Designing a small binder against a DUF4375 domain protein

How does a small protein grip a surface that is partly oily and partly polar? The site on this target, a DUF4375 domain-containing protein from a Chloroflexota bacterium, mixes leucine and aromatic side chains with amides and charges. A binder has to cover the oily parts while offering partners to the polar groups it takes away from water.

The target sequence: MVYFALIPRVAGTVDEQYATTKSWTKGLQMLWATQLVDDEVNNGGFNQYFFNRSGQWAMEAIEGFRLIGVIERAEIVKAAVDQFFADAPTLRRYYQEHTLESFSESYKHTQLDRLDKRWYAAPNFHLARTEYIRRHPDEFTLPPPR

The starting binder, 77 residues long: MSEEEDLEVLEFEVDGKRVKVVYDLLSDELSIYIDDVKDAEEAKRLLRKVVKKVKKLVKSKKIAEATKIDFIRRRLR

This is the structural model for those sequences.
Amino acid sequence: MVYFALIPRVAGTVDEQYATTKSWTKGLQMLWATQLVDDEVNNGGFNQYFFNRSGQWAMEAIEGFRLIGVIERAEIVKAAVDQFFADAPTLRRYYQEHTLESFSESYKHTQLDRLDKRWYAAPNFHLARTEYIRRHPDEFTLPPPR
Amino acid sequence: MSEEEDLEVLEFEVDGKRVKVVYDLLSDELSIYIDDVKDAEEAKRLLRKVVKKVKKLVKSKKIAEATKIDFIRRRLR
């Protein structure tokens, strides 16, 4: 999968990683952002997505899902960003502390559970993404590792 | 993989589920794997118990301060 080939090319702080990915093609940005949100949410929900600062790519995920025609997932990510913003005053302490305990405790202070459930119930999007990649191979060519 | 000094690994059970916690000392990433979990909601409920076990078993405070926490459920049959 092209996504796994991208992981070693992204290093440093979240801000540095984001800057690197912004230099990529639109297709690679879509692939990175949609896979990142799917991995994080399937693992620990949107709370994990934001706790790890993977929400830095939320706009690219929204645009990416729209690009491949998966509008419901774009809407879920947008709603999650809005809800995270609303929760931020109570979450800031736990996210700044950034420990395993504060991670666990932060779940008590978010209103993201309903959006996690929508994510888990939504139809699989991987075929739609694969079809886009097949139609746009020029956006997904990587230099070979040396 | 073969460099044990680069990883701290804890294995235990919580409510009959096998749990593996891997702290990568080089990347400062913590991964929590829970086997045989039906869905993410069950995994979240188990997380509090996992955290308590980790606190009892941890020899290094760095595991508690990881910059990235990856809570990974695995659907094993």

All structures and binding outcomes here come from computational prediction, not from measurement. The binder faces the target mainly with its first helix and fourth strand. Each design adds mutations to the parent sequence, meaning the best one so far, and is compared with it. Mutations always refer to the binder.

The first design carries I32K and A64H. For binding to the target, the pair is predicted to be strongly detrimental. In the parent sequence, Ile32 on the third strand grazes the target's Leu100, and Ala64 on the second helix makes a main-chain hydrogen bond with it. The mutant cannot be placed reliably, so its contacts are unknown, but more polar side chains may suit this oily neighbor poorly.

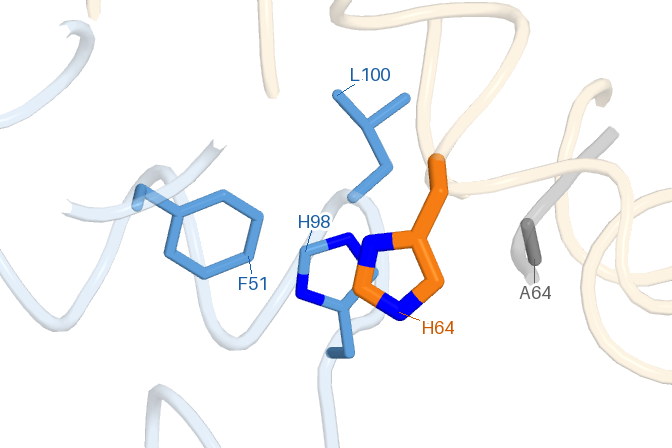
A64H, overlaid on the parent pose near target Phe51, His98 and Leu100, with the old side chain gray, the new one orange and target residues blue. Here and below, any dashes link polar atoms that lie close in one sampled model; the text goes by what most predictions agree on, which may be fewer bonds.

With K44R and I69V, the binder may well bind much less avidly, the prediction says, and no dependable pose emerges. Lys44 on the first helix lies against the target's Tyr107 and pairs with its Asp113 and Asp116. Ile69 on the fourth strand nestles among the target's Phe51, Leu100 and Phe103. Arginine keeps the charge but changes shape, while valine may underfill the oily patch.

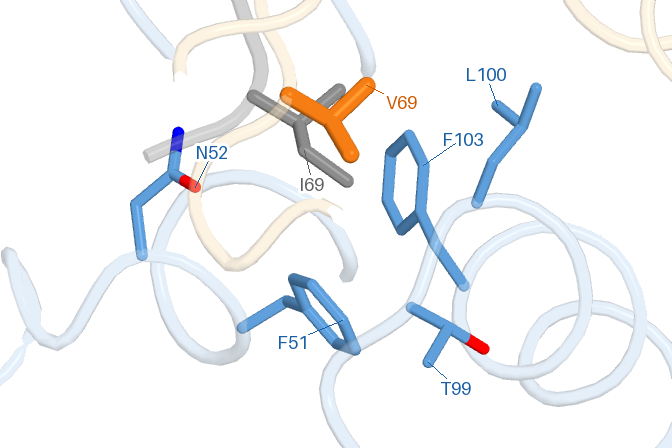
I69V with target Phe51, Leu100 and Phe103.

What R48H with K68L does, basically, is sharply reduce predicted binding. Helix residue Arg48 rests against the target's Lys108 despite their like charges, and strand residue Lys68 against its Asn52. Easing that repulsion sounds helpful, but leucine may be a poor neighbor for an amide. Without a trustworthy pose, the cause stays open.

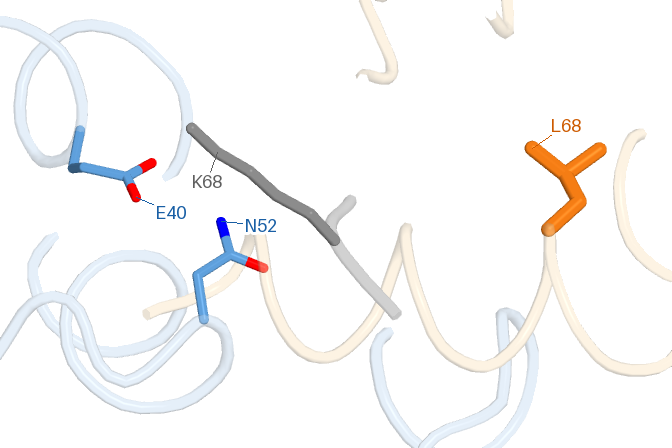
K68L overlaid on the parent pose, near target Glu40 and Asn52.

For binding, E41S with L47I is computed to be very detrimental, leaving the placement uncertain. Serine would remove the repulsion between helix residue Glu41 and the target's Asp113. Leu47, however, fits against the target's Phe103, Ser104 and Tyr107, and isoleucine, which branches nearer the backbone, may disturb that fit or the helix itself.

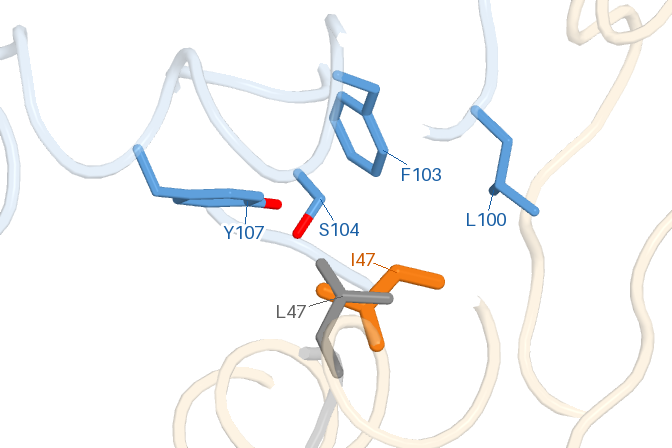
L47I with target Phe103, Ser104 and Tyr107.

Given V51I and K68V, the binder is expected to bind far less avidly, with no clear docking. Helix residue Val51 touches the target's Leu100 and Glu101, where an extra carbon may not fit. Valine at 68 again puts a purely oily group beside the target's Asn52.

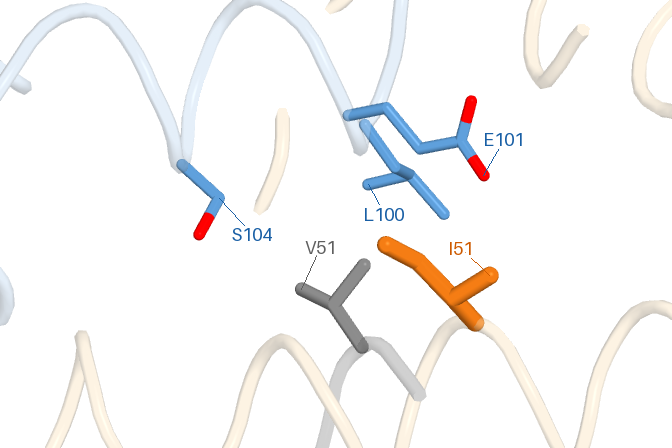
V51I with target Leu100 and Glu101.

What K44Y and I69L do is cut predicted binding steeply. Tyrosine cannot reproduce the salt bridges from Lys44 to the target's aspartates, and leucine presents a different shape to the patch that Ile69 fills. The complex is too uncertain to show which matters more.

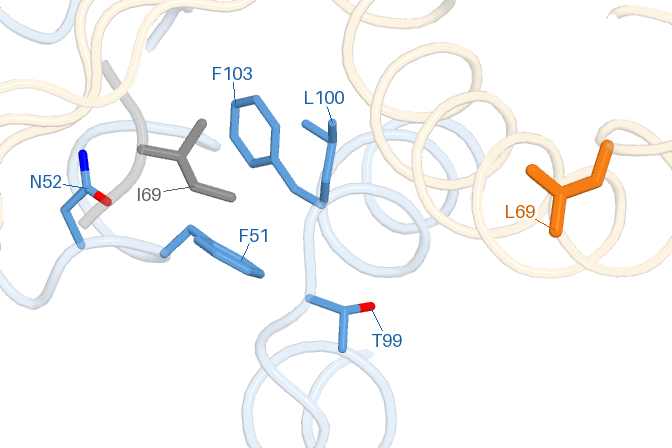
I69L overlaid on the parent pose, near target Phe51, Leu100 and Phe103.

For target binding, K55E with A66V is modelled as highly detrimental, and the pose is unresolved. Helix residue Lys55 forms a salt bridge with the target's Glu101, while loop residue Ala66 only brushes its His98. Turning attraction into repulsion is the likelier culprit, though the valine is not tested alone.

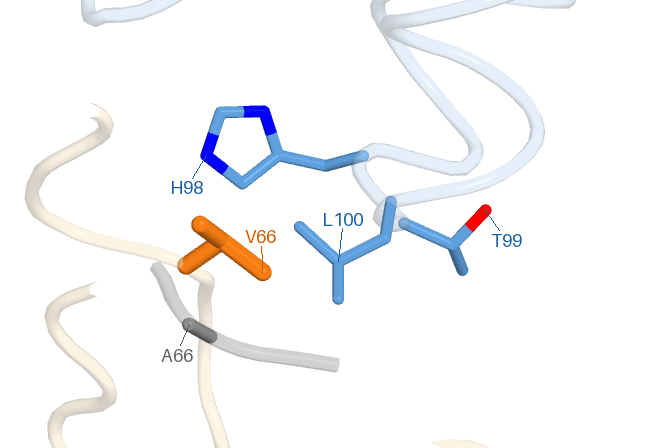
A66V with target His98, Thr99 and Leu100.

With K44Y and V54M, the binder may well bind far less avidly, by prediction, and again finds no settled position. Position 44 loses its charge, and the compact Val54, which meets the target's Leu100 from the first helix, becomes a long methionine that may crowd it.

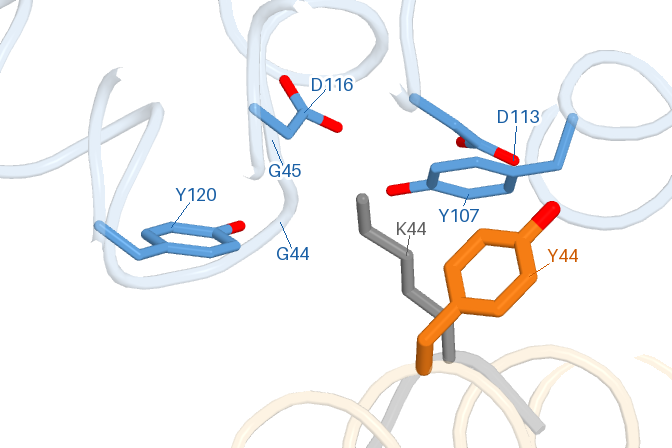
K44Y overlaid on the parent pose, near target Tyr107, Asp113 and Asp116.

The basic effect of I69S and F71D is a large drop in predicted binding, with no credible pose. Both original strand residues contact the target's Phe103. Serine and aspartate would replace that oily cover with small polar groups, one of them charged and costly to bury.

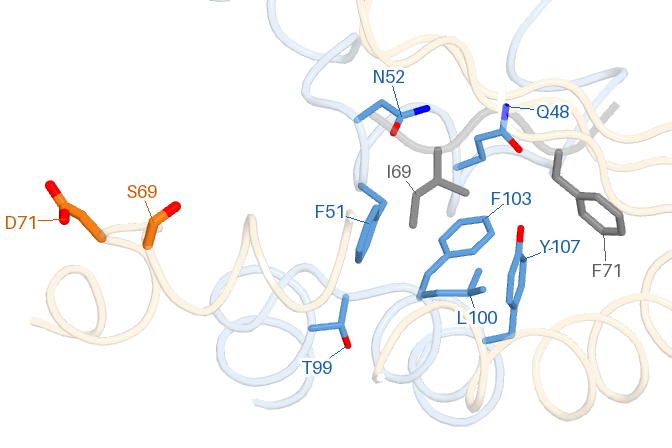
I69S and F71D overlaid on the parent pose, near target Phe51, Leu100 and Phe103.

For binding, K44F with V51E is predicted to be severely detrimental. No reliable complex results, but the chemistry suggests why: phenylalanine forfeits the salt bridges of Lys44, and glutamate at 51 would bring a negative charge against the target's Leu100 and Glu101.

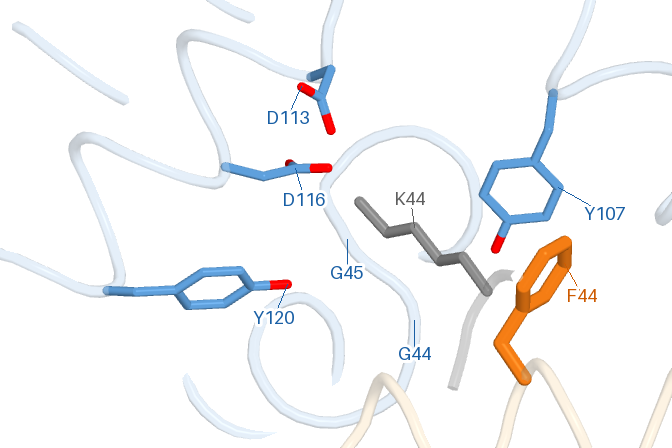
K44F with target Tyr107, Asp113 and Asp116.

With K44R and D70P, the binder is expected to bind less avidly, and its pose is doubtful. Strand residue Asp70 hydrogen-bonds to the target's Asn43 and Gln48, though it sits near the like-charged Glu40. Proline removes the repulsion along with those bonds and may distort the strand. The arginine could also contribute.

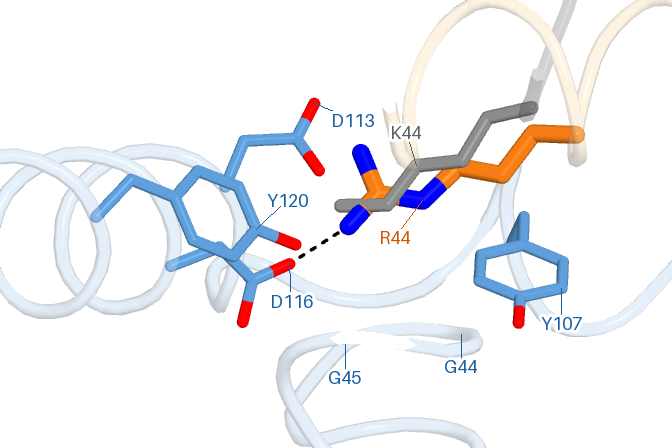
K44R with target Tyr107, Asp113 and Asp116.

What A40L with F71I does, basically, is boost predicted binding greatly. On the first helix, Ala40 touches the target's Tyr120, whereas Leu40 lies against its Gly44 and Asp116. Glycine has no side chain, so it plausibly leaves room for leucine to fill. Ile71 keeps both the Phe103 contact and the backbone hydrogen bond to the target's Gln48. The binder's Lys44 loses its bridge to Asp116. Neither mutation can take sole credit, and both enter the parent sequence.

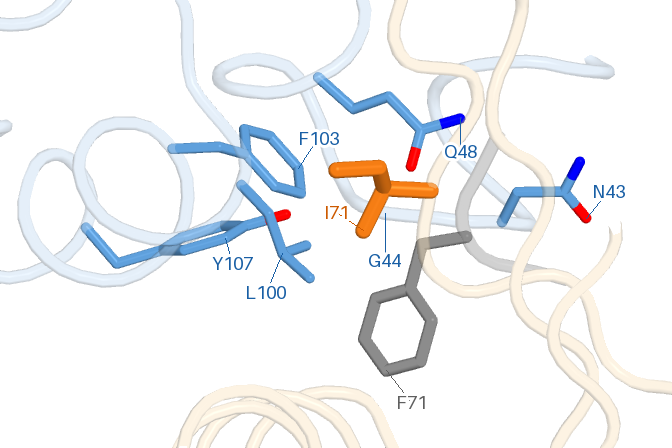
F71I with target Gly44, Gln48, Phe103 and Tyr107.

For binding to the target, T67D with D70S is computed to be beneficial. In the loop, Asp67 retains threonine's backbone hydrogen bond to the target's His98 and adds a backbone bond and a salt bridge to its Arg53. Ser70 gives up the bond to the target's Gln48 but no longer repels Glu40. The binder's Ile71 also gains contact with Gly44, and its Arg73 bonds to Tyr120. Better charge matching is a reasonable inference, and both mutations are carried forward.

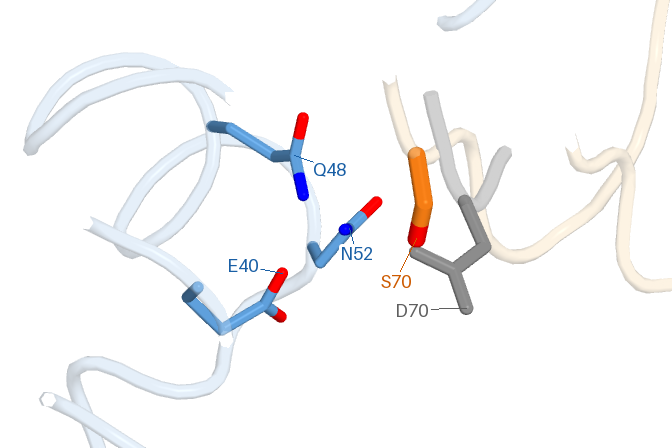
D70S with target Glu40, Gln48 and Asn52.

With E41Y and I71M, the binder may well bind much less avidly, according to a prediction that yields no firm pose. Ile71 now sits against the target's Gly44, Phe103 and Tyr107, and flexible methionine may fill that space less well. Tyrosine at 41 removes a repulsion from the target's Asp113 but adds considerable bulk.

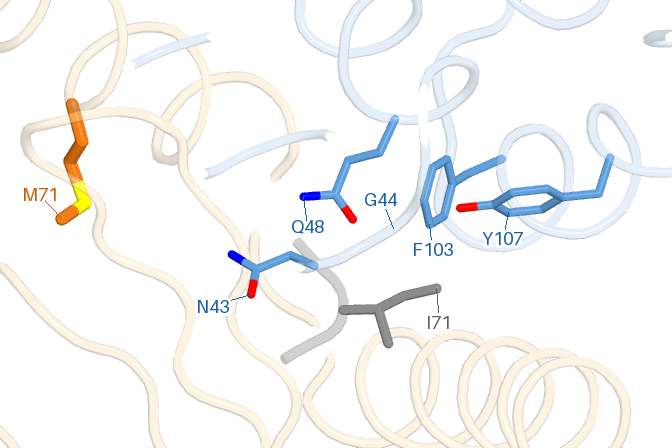
I71M overlaid on the parent pose, near target Gly44, Phe103 and Tyr107.

What A66P and L76V do is leave predicted binding about as it was. Pro66 gains a backbone hydrogen bond to the target's His98, and loop position 76 has no steady contact either way. Meanwhile the binder's Ala64 loses its bond to Leu100, and its Arg73 trades bonds to Asn43 and Tyr120 for simple contact with Asn43. Gains and losses may cancel, and the parent sequence stays.

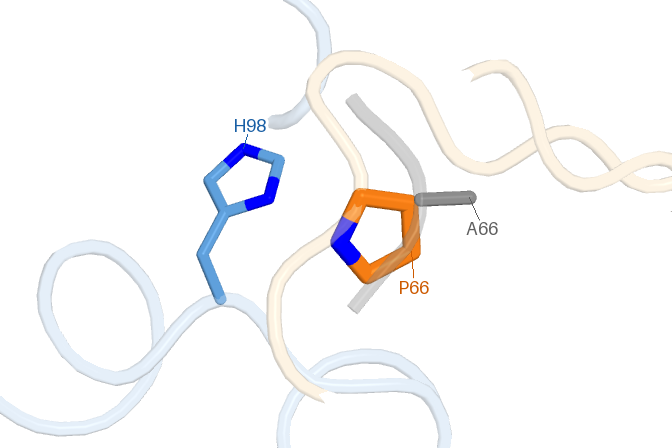
A66P with target His98.

For binding, K68Q with I71H is modelled as strongly detrimental. Gln68 leaves the target's Asn52 and only skims His98, while His71 makes just glancing contact with Glu40 and Asn52. The binder's Ile72 takes over the contacts with Gln48 and Phe103, suggesting that the strand slips to keep an oily residue there. The binder's Asp67 also loses its salt bridge, and Ala64 its main-chain bond.

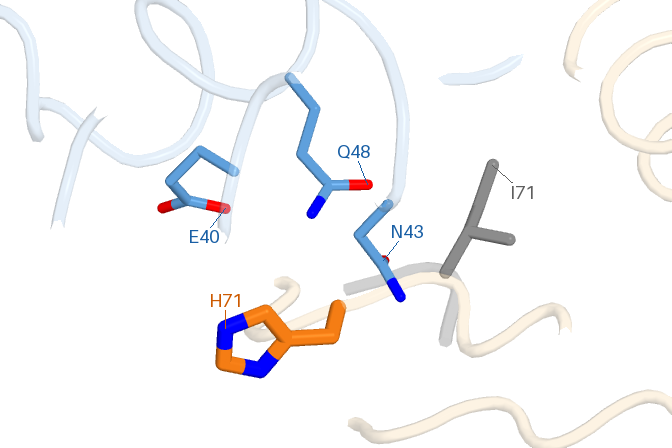
I71H, with the old binder overlaid on the new pose, near target Glu40, Asn43 and Gln48.

With D67G and R73Q, the binder is expected to bind about as before. Gly67 keeps the backbone bond to the target's His98 but lets go of Arg53. On the strand, Gln73 loses arginine's bonds to the target's Asn42 and Tyr120 while engaging Asn43 more closely. The lost contacts may be dispensable, or the new ones may compensate. Neither mutation is kept.

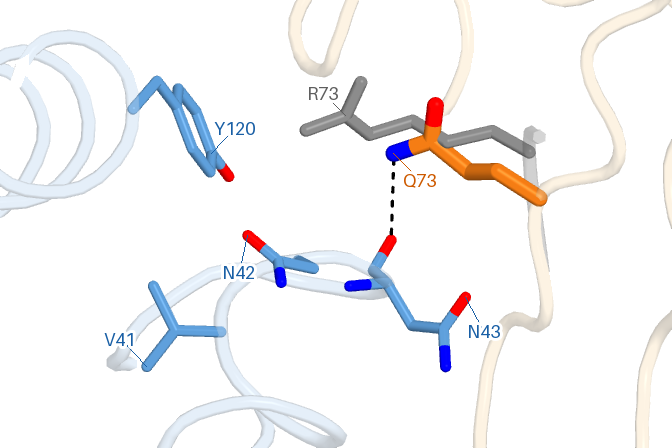
R73Q with target Asn42, Asn43 and Tyr120.

What K44F with I69E does is lower predicted binding drastically, leaving no convincing pose. Phenylalanine cannot pair with the target's Asp113, and glutamate would push a charge among its Phe51, Leu100 and Phe103, where losing water is probably expensive.

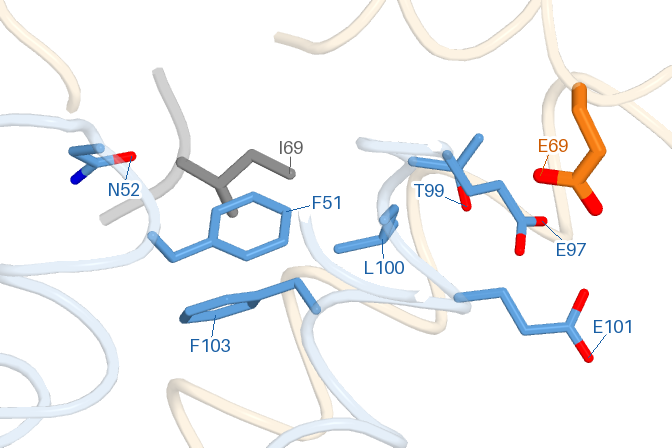
I69E overlaid on the parent pose, near target Phe51, Leu100 and Phe103.

For binding to the target, A64Y with K68R is predicted to be beneficial. Tyr64 preserves the main-chain bond to the target's Leu100 and adds side-chain contact with it. Arg68 still lies against the target's Asn52, but also bonds to its backbone and forms a salt bridge with Glu40, probably helped by arginine's broad charged tip. Both mutations are kept, though their separate shares are unknown.

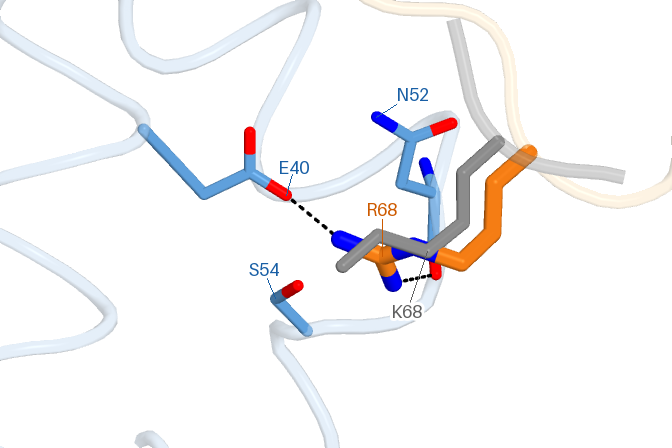
K68R with target Glu40, Asn52 and Ser54.

That design is the best overall. It carries A40L, A64Y, T67D, K68R, D70S and F71I, has a confidently modelled interface, and is predicted to bind far better than the start.

Its sequence: MSEEEDLEVLEFEVDGKRVKVVYDLLSDELSIYIDDVKDLEEAKRLLRKVVKKVKKLVKSKKIYEADRISIIRRRLR

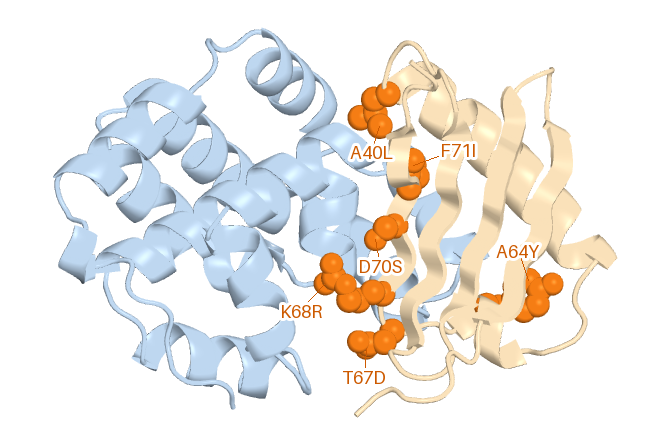
The final complex, with the target pale blue, the binder pale orange and side chains that differ from the start shown as orange spheres.

The predictions favor a binder that covers the target's Phe51, Leu100, Phe103 and Tyr107 with closely fitted oily side chains: Leu47, Val51 and Val54 on the first helix, and Ile69 and Ile71 on the strand. Binder Leu40 and Tyr64 extend that cover, while backbone hydrogen bonds to the target's Gln48, Asn52, His98 and Leu100 hold the alignment.

Around this core, they favor complementary charge, with binder Lys44 facing Asp113, Lys55 facing Glu101 and Arg68 facing Glu40, and a small neutral serine at 70. Binder positions 66, 67, 73 and 76 appear more forgiving. They disfavor polar residues at 69 or 71, oily ones at 68, replacing Lys44, and acids facing the target's Glu101. Even conservative swaps in the core deserve caution, although every mutation here comes with a partner, so each single-position preference remains an inference.